# Reading an antibody interface with SepF, edit by edit

The target is SepF, a bacterial cell division protein, and the binder is the variable region of an antibody.

Target sequence: MSLFNKKNNEPVSDIGFDALKFFRVSDSSKIYEYAEEIMHRVPIVINLSDCLITEANEVLLFLTGVLYACDGEIVKIQDKIYLMAQKSDLNGPTLKRFISEYSSKK

Starting design: VH: EVQLVQSGAEVKKPGESLKISCKGSGYTFTKYQIGWVRQMPGKGLEWMGIIDPDDGKTRYSPSFQGQVTISADKSITTAYLQWSSLKASDTAMYYCARIDTSLEITTFHWGQGTLVTVSS VL: DIVMTQTPLSSPVTLGQPASISCRSSQSFSFKPLRTFFYWLQQRPGQPPRLLIYEVSKRASGVPDRFSGSGAGTDFTLKISRVEAEDVGVYYCMQTLQGPWTFGGGTKVEIK

Predicted structure:
């Protein structure tokens, strides 16, 4: 059965810059909301600056598991700020440009 | 140049209150979280809790919840650890630590420690 | 709570001989990104602790190469290839994966 022809299923488009969602996170109360975005191929930027570091680590642990399941990856943009997206989108020009422009060179 | 200077050693009796201090200098106090660590004589290290001095948010380790109060006064760049009623089992060295997070590493700047002795 | 269990409690060692310290975690670190939450600390007599090893096996700045860390899953090892007098102290494993952060019980390295 050929329900998914490889030629028809090839990633053909990059995401737009306005597709990124930004979350300033103060605790773990909305972690399932962030997971839903990742699962629906929405790149997210998580700002953990308002979290106690123990809660920040717990959020990171949970979302890293979601990324593993969705063939995604985490990229540290700046201290306490992370981009999370599926690998196919991270290899695209929009997210590569975002990382290049906003990443701390450290 | 980052320094955490703790208040001096204390000798107390059971039932007394105590508030020890940790004064930070050489950095922007509200940008870093501070943890408190207990070390009982001849024993290992235990995290007691963490505070964000910017908004006063705290999280305690379960065995210390309700046993101590962690607070901060950002106007004088000082964090505090407080007991309302000391027990002999509170005899220990107490460290404050500024928690430094960079890229893939977490490190600490430690205070010199405050020895608290509680005996009848 | 994640329990970190260290052995031995005490490791008396002849100068120049190796020492090996074990840490077992109640939580698996088999998923590789979790390794960023595992540390070894050294506490010399009368001093606060200091960072020795981060991310299971990476030496902190200024730590001599006679210190090495290894491990996977729930089992981790700190080795000192040739113990020197300055290595006397207590060594702790630590996890920052889940609150409360927890330490192993410590291993005292001393010269016999």
């Amino acid at each position: 059965m050929s329900l998914f022809n490889k030629k028809n299923n090839e990633p053909v488009s990059d995401i737009g810059f306005d597709a990124l969602k930004f979350f300033r996170v103060s605790d773990s109360s909305k972690i399932y909301e962030y997971a839903e975005e990742i699962m629906h191929r929405v790149p997210i930027v998580i700002n953990l600056s308002d979290c106690l570091i123990t809660e920040a680590n717990e959020v990171l642990l949970f979302l890293t598991g979601v990324l593993y399941a969705c063939d995604g990856e985490i990229v540290k943009i700046q201290d306490k700020i992370y981009l999370m997206a599926q690998k196919s989108d991270l290899n695209g020009p929009t997210l590569k440009r975002f990382i290049s422009e906003y990443s701390s060179k450290k | 140049e980052v320094q955490l200077v703790q208040s001096g050693a204390e000798v107390k009796k059971p039932g007394e209150s105590l508030k020890i201090s940790c004064k930070g200098s050489g950095y922007t106090f509200t940008k870093y979280q501070i943890g408190w660590v207990r070390q009982m004589p001849g024993k290992g290290l235990e995290w007691m809790g963490i505070i964000d001095p910017d908004d006063g948010k705290t999280r305690y380790s379960p065995s210390f919840q309700g046993q101590v109060t962690i607070s901060a006064d950002k106007s004088i760049t000082t964090a505090y650890l407080q007991w309302s009623s000391l027990k002999a089992s509170d005899t220990a060295m107490y460290y404050c630590a500024r928690i430094d997070t960079s890229l893939e590493i977490t490190t600490f700047h430690w205070g010199q420690g405050t020895l608290v002795t509680v005996s009848s | 709570d994640i329990v970190m269990t260290q052995t031995p409690l005490s490791s008396p060692v002849t100068l120049g001989q190796p020492a090996s310290i074990s840490c077992r975690s109640s939580q698996s670190f088999s998923f590789k990104p979790l390794r960023t939450f595992f540390y070894w600390l050294q506490q010399r007599p009368g001093q606060p602790p200091r960072l020795l090893i981060y991310e299971v096996s990476k030496r902190a700045s200024g730590v001599p190469d006679r210190f090495s860390g290894s491990g996977a899953g729930t089992d981790f090892t700190l080795k000192i290839s040739r113990v020197e007098a300055e290595d006397v102290g207590v060594y702790y494993c630590m996890q920052t994966l889940q609150g409360p952060w927890t330490f192993g019980g410590g291993t005292k390295v001393e010269i016999k």

The site centers on a SepF helix running roughly from I53 to Y68, plus the loop leading into it. In the starting design, the heavy chain covers the junction of loop and helix, around SepF L52 and I53. The light chain follows the helix past SepF N57, L61, T64 and Y68.

Residues are numbered sequentially along each chain, not by an antibody scheme. Every structure and outcome here is a prediction from a modeled interface, not a measurement. Each round edits the running best and is compared with it.

## 1. Heavy position 103

L to D at heavy position 103, in CDR-H3, ranks higher than the starting design and becomes the running best. Neither residue has a steady contact with the target, and light P33 loses its packing against SepF T64, so the contacts don't explain the gain. One possibility is that a charged side chain suits this spot better than a hydrophobic one with nothing to cover.

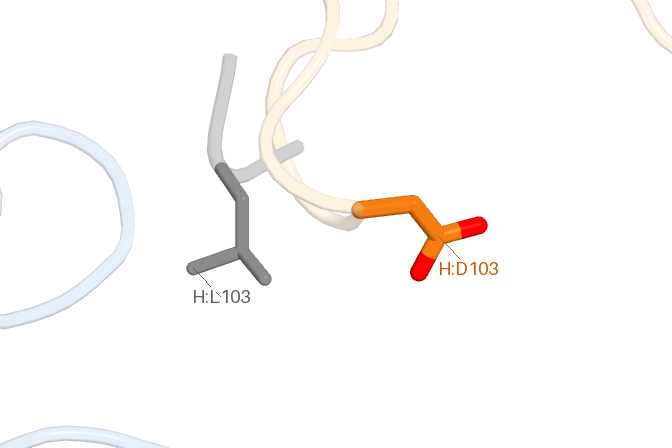
Heavy L to D at position 103, with the old binder laid onto the new pose, the old side chain gray and the new one orange; target residues, blue in close-ups, are too distant to draw here. Dashes in these pictures mark polar contacts in a single prediction; the text goes by what most predictions agree on, which may be fewer bonds.

## 2. Heavy position 50

I to T at heavy position 50, in CDR-H2, scores below the running best and is dropped. Isoleucine rests against SepF L52, whereas threonine only grazes L52, I53 and T54. The smaller, more polar side chain probably makes a poorer partner for the target's leucine.

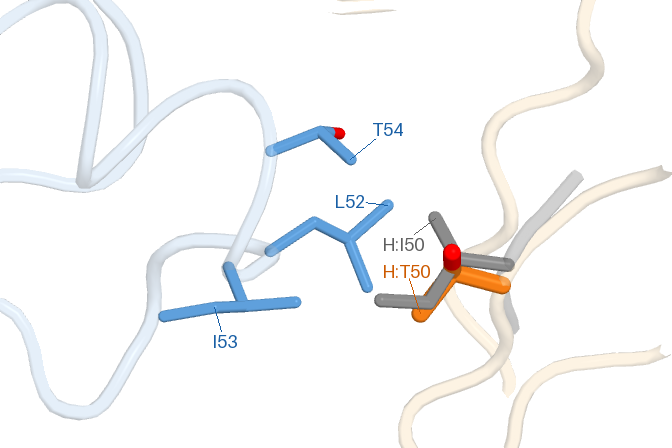
Heavy I to T at position 50, beside SepF L52, I53 and T54.

## 3. Heavy position 102

With S to I at heavy position 102, in CDR-H3, the design ranks about level. Serine's faint contact with SepF D79 gives way to hydrophobic packing against L48 and A56. Heavy D103 also forms a salt bridge with SepF K76, and light P33 meets SepF L60 and L61. The added contacts bring no clear advantage, and serine stays.

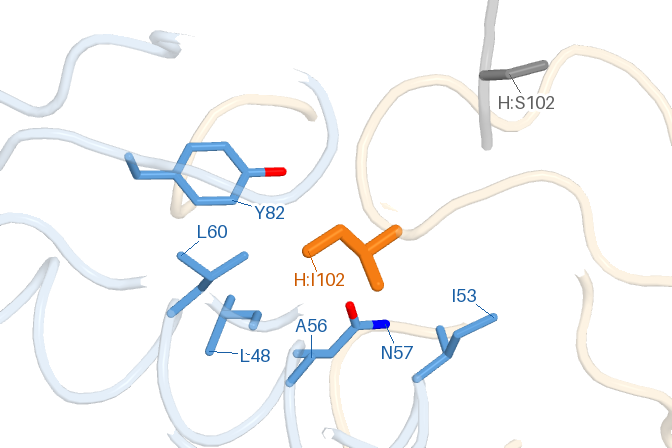
Heavy S to I at position 102, with the old binder laid onto the new pose, among SepF residues including L48, A56 and L60.

## 4. Light position 33

P to I at light position 33, in CDR-L1, scores above the running best and is carried forward. Proline only brushes SepF I74, while isoleucine settles against T64 on the helix and E73 and I74 on a strand. Its branched hydrocarbon side chain seems to fill a space that proline's compact ring leaves open.

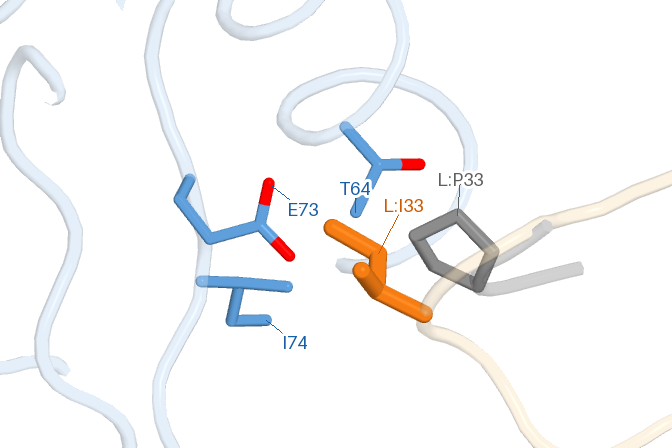
Light P to I at position 33, with SepF T64, E73 and I74.

## 5. Heavy position 105

Back in CDR-H3, I to G at heavy position 105 ranks higher and joins the running best. Isoleucine has no steady target contact, and glycine hardly reaches SepF K76. The larger changes lie elsewhere: heavy T101 leaves SepF I53 to hydrogen bond with D79 and lean on K80, and heavy W47, in the framework, meets SepF T54. Glycine's flexibility and lack of bulk may let the loop settle differently.

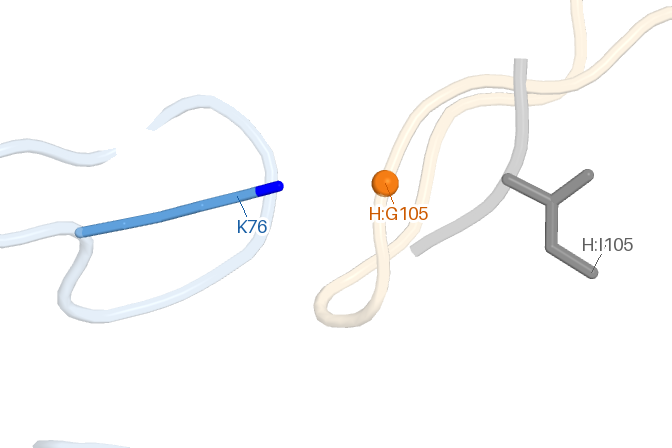
Heavy I to G at position 105, near SepF K76.

## 6. Heavy position 99

I to F at heavy position 99, in CDR-H3, leaves the ranking about the same, so isoleucine remains. Isoleucine sits against SepF I53, which the larger ring merely skims. Heavy T101 lets go of SepF D79 and K80, and heavy K57 loses its hydrogen bond to the SepF D50 backbone. New contacts may compensate: heavy I50 reaches SepF I53, and light T96 adds a hydrogen bond to SepF N57.

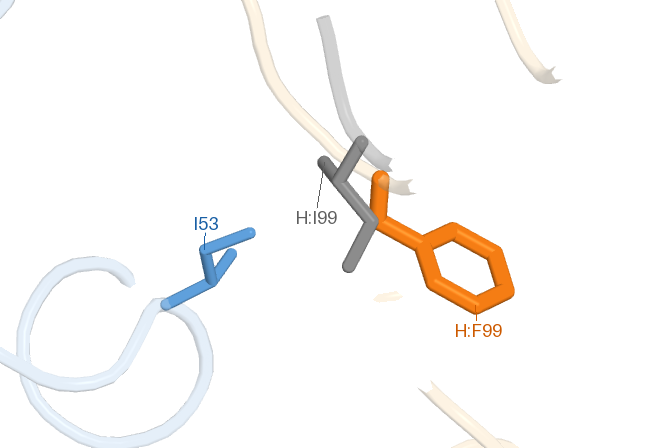
Heavy I to F at position 99, next to SepF I53.

## 7. Light position 34

L to K at light position 34, in CDR-L1, ranks lower and is set aside. Leucine lies against SepF L61, but lysine gives that up for glancing contact with E73 and I74. CDR-H3 contacts shift too, with heavy T101 returning to SepF I53 and heavy D103 forming a salt bridge to SepF K76. Losing the hydrophobic pairing of two leucines is a likely cost.

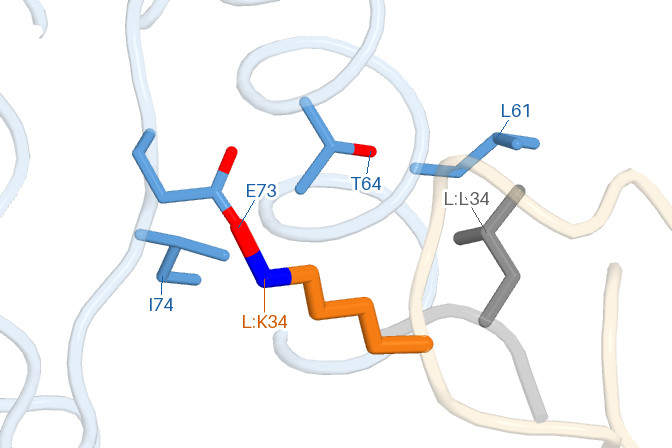
Light L to K at position 34, with SepF L61, T64, E73 and I74.

## 8. Heavy position 57

K to R at heavy position 57, in CDR-H2, roughly ties with the running best and is not kept. Both residues hydrogen bond to the SepF D50 backbone and lie along L52, so either long, positively charged side chain appears to serve. Elsewhere, the heavy D103 backbone gains a hydrogen bond to SepF K105, while light I33 loses contact with SepF T64.

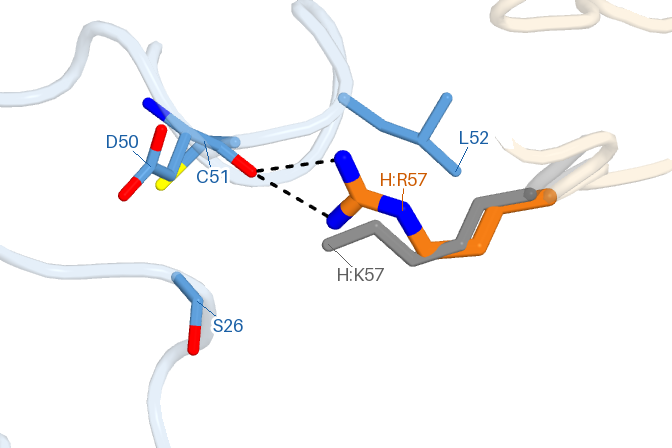
Heavy K to R at position 57, alongside SepF S26, D50, C51 and L52.

## 9. Light position 31

The design scores about the same with F to I at light position 31, in CDR-L1, and phenylalanine stays. Isoleucine covers the same SepF residues, T64 and Y68, although heavy D103 slips away from SepF Q78. This stretch of helix apparently accepts a hydrophobic partner with or without an aromatic ring.

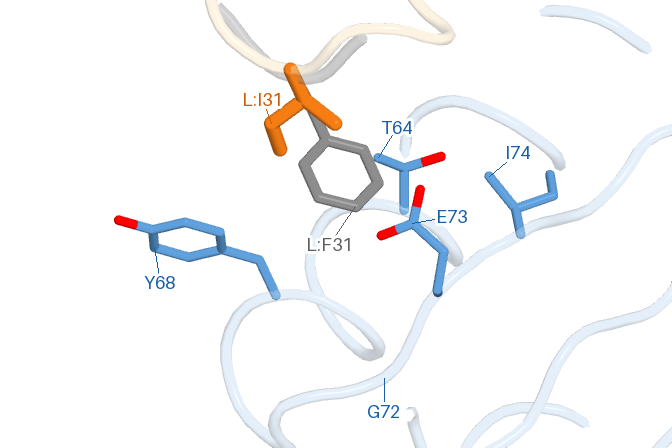
Light F to I at position 31, with SepF residues including T64 and Y68.

## 10. Heavy position 99

I to L at heavy position 99 scores below the running best and is discarded. Leucine packs against SepF I53 as isoleucine does, and heavy T101 gains contact with that residue too. The contacts don't account for the drop, especially since phenylalanine ranks level while making less contact there.

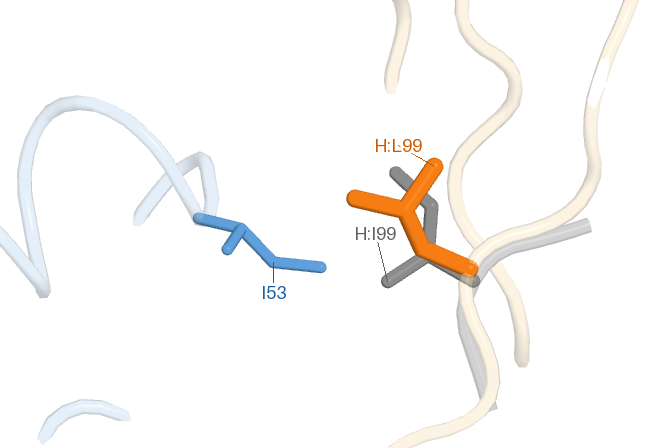
Heavy I to L at position 99, next to SepF I53.

## 11. Heavy position 50

I to V at heavy position 50 ranks about even, leaving the running best unchanged. Valine preserves isoleucine's contact with SepF L52. It is also close in size and shape to threonine, which suggests that the loss in round 2 comes from polarity more than size.

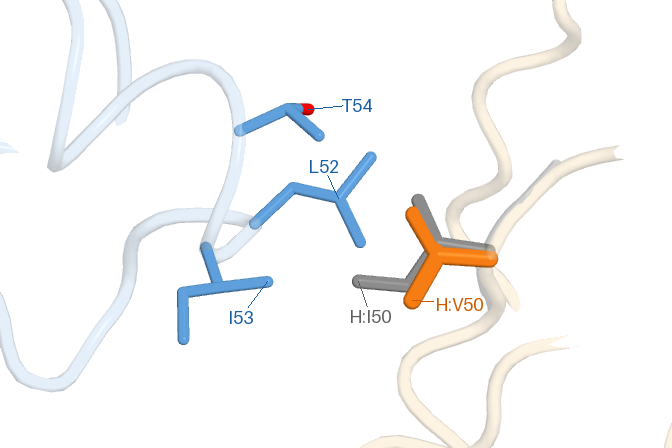
Heavy I to V at position 50, beside SepF L52, I53 and T54.

## 12. Light position 34

After L to G at light position 34, the design ranks lower, so leucine is retained. Glycine has no side chain to place on SepF L61 and finds no other steady contact. Among other shifts, heavy W47 leaves SepF T54, and heavy D103 pairs with SepF K76 but also nears the like-charged D79. Both glycine and lysine abandon SepF L61, which points to that contact as worth keeping.

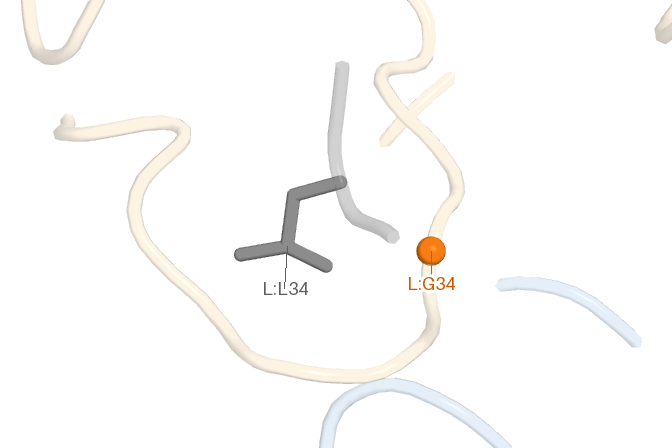
Light L to G at position 34, with the old binder laid onto the new pose and no target residue near enough to draw.

## 13. Light position 31

F to Y at light position 31 scores below the running best and goes no further. Tyrosine sits against SepF L61 in place of T64 and Y68. Light I33 picks up SepF L67, while heavy T101 and S102 lose their hydrogen bonds to SepF D79. Since phenylalanine and isoleucine fare alike here, the added polar hydroxyl is the probable trouble.

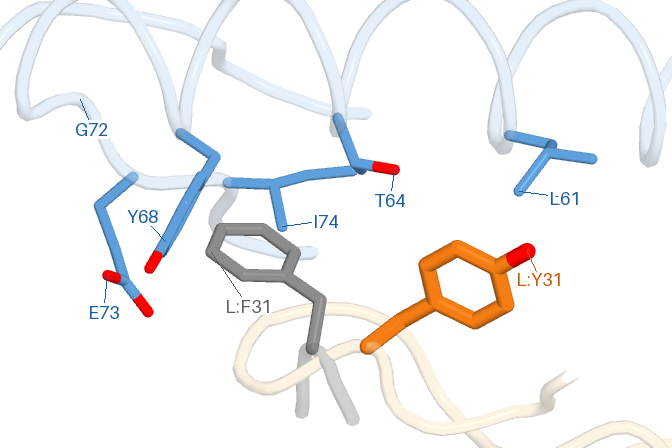
Light F to Y at position 31, with SepF residues including L61, T64 and Y68.

## 14. Heavy position 101

T to S at heavy position 101, in CDR-H3, scores on a par with the running best, which keeps threonine. Serine's hydroxyl maintains the hydrogen bond to SepF D79, but the packing against K80 disappears, as does that of heavy D103 against SepF Q78. Threonine's extra methyl group seems dispensable.

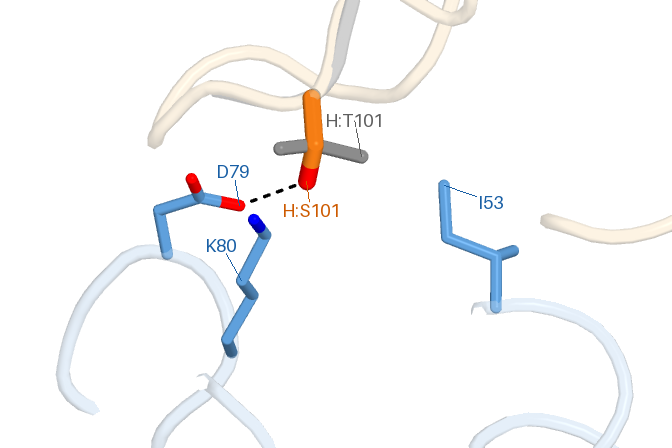
Heavy T to S at position 101, with SepF I53, D79 and K80.

## 15. Heavy position 33

Q to V at heavy position 33, in CDR-H1, ranks far lower and is rejected. Glutamine hydrogen bonds to the backbone of SepF C51 and I53 while nestling against L52 and I53. With valine, the binder cannot be placed reliably on the target, so there are no new contacts to read. Valine is shorter and lacks an amide, so the edit plausibly removes an anchor.

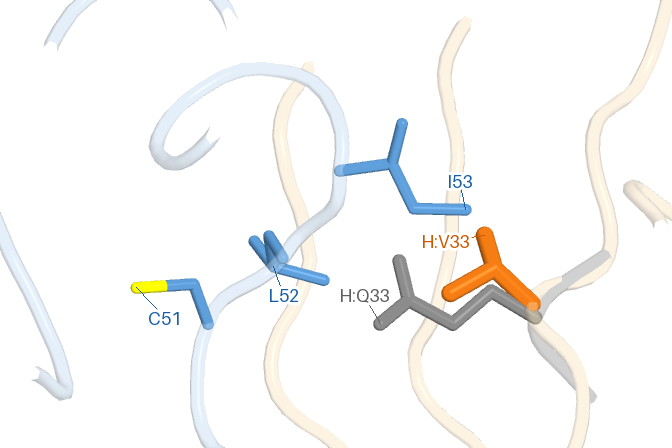
Heavy Q to V at position 33, with the variant laid onto the earlier design's pose, beside SepF C51, L52 and I53.

## The overall best

The best design carries L to D at heavy position 103, P to I at light position 33 and I to G at heavy position 105. It ranks far higher than the start, and its interface is predicted with confidence.

Final design: VH: EVQLVQSGAEVKKPGESLKISCKGSGYTFTKYQIGWVRQMPGKGLEWMGIIDPDDGKTRYSPSFQGQVTISADKSITTAYLQWSSLKASDTAMYYCARIDTSDEGTTFHWGQGTLVTVSS VL: DIVMTQTPLSSPVTLGQPASISCRSSQSFSFKILRTFFYWLQQRPGQPPRLLIYEVSKRASGVPDRFSGSGAGTDFTLKISRVEAEDVGVYYCMQTLQGPWTFGGGTKVEIK

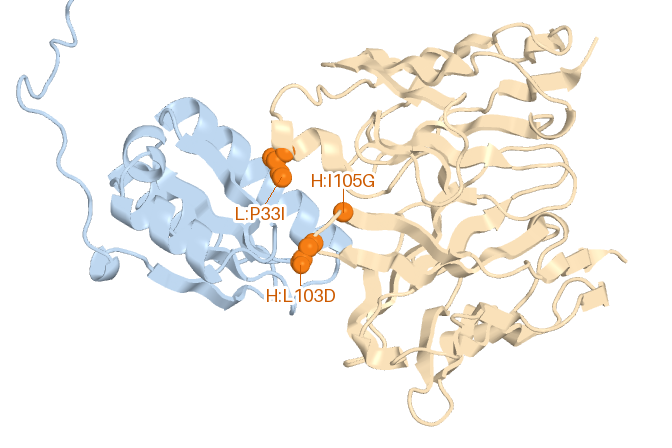
The whole final complex, with SepF pale blue, the binder pale orange and the side chains that differ from the start as orange spheres.

## What SepF wants from a binder

Where SepF's loop enters the helix, the predictions favor glutamine at heavy 33, bonded to the target backbone. Around SepF L52, they favor isoleucine or valine at heavy 50 and accept lysine or arginine at heavy 57. At heavy 99, isoleucine and phenylalanine both outrank leucine, for unclear reasons.

Along the helix, the modeled preference is hydrophobic: phenylalanine or isoleucine at light 31, isoleucine at light 33, and leucine at light 34 against SepF L61. Heavy R59 forms salt bridges with SepF E55 and E58, and light W101 covers SepF I53 and T54, though no round tests either.

In CDR-H3, the predictions favor aspartate at heavy 103 and glycine at heavy 105 over the original hydrophobic residues. In the final model this loop hydrogen bonds to SepF K76 and D79, and either threonine or serine serves at heavy 101.

The rankings argue against adding a hydroxyl at heavy 50 or light 31, against lysine or glycine at light 34 and, most strongly, against trading the glutamine at heavy 33 for a short hydrophobic residue like valine.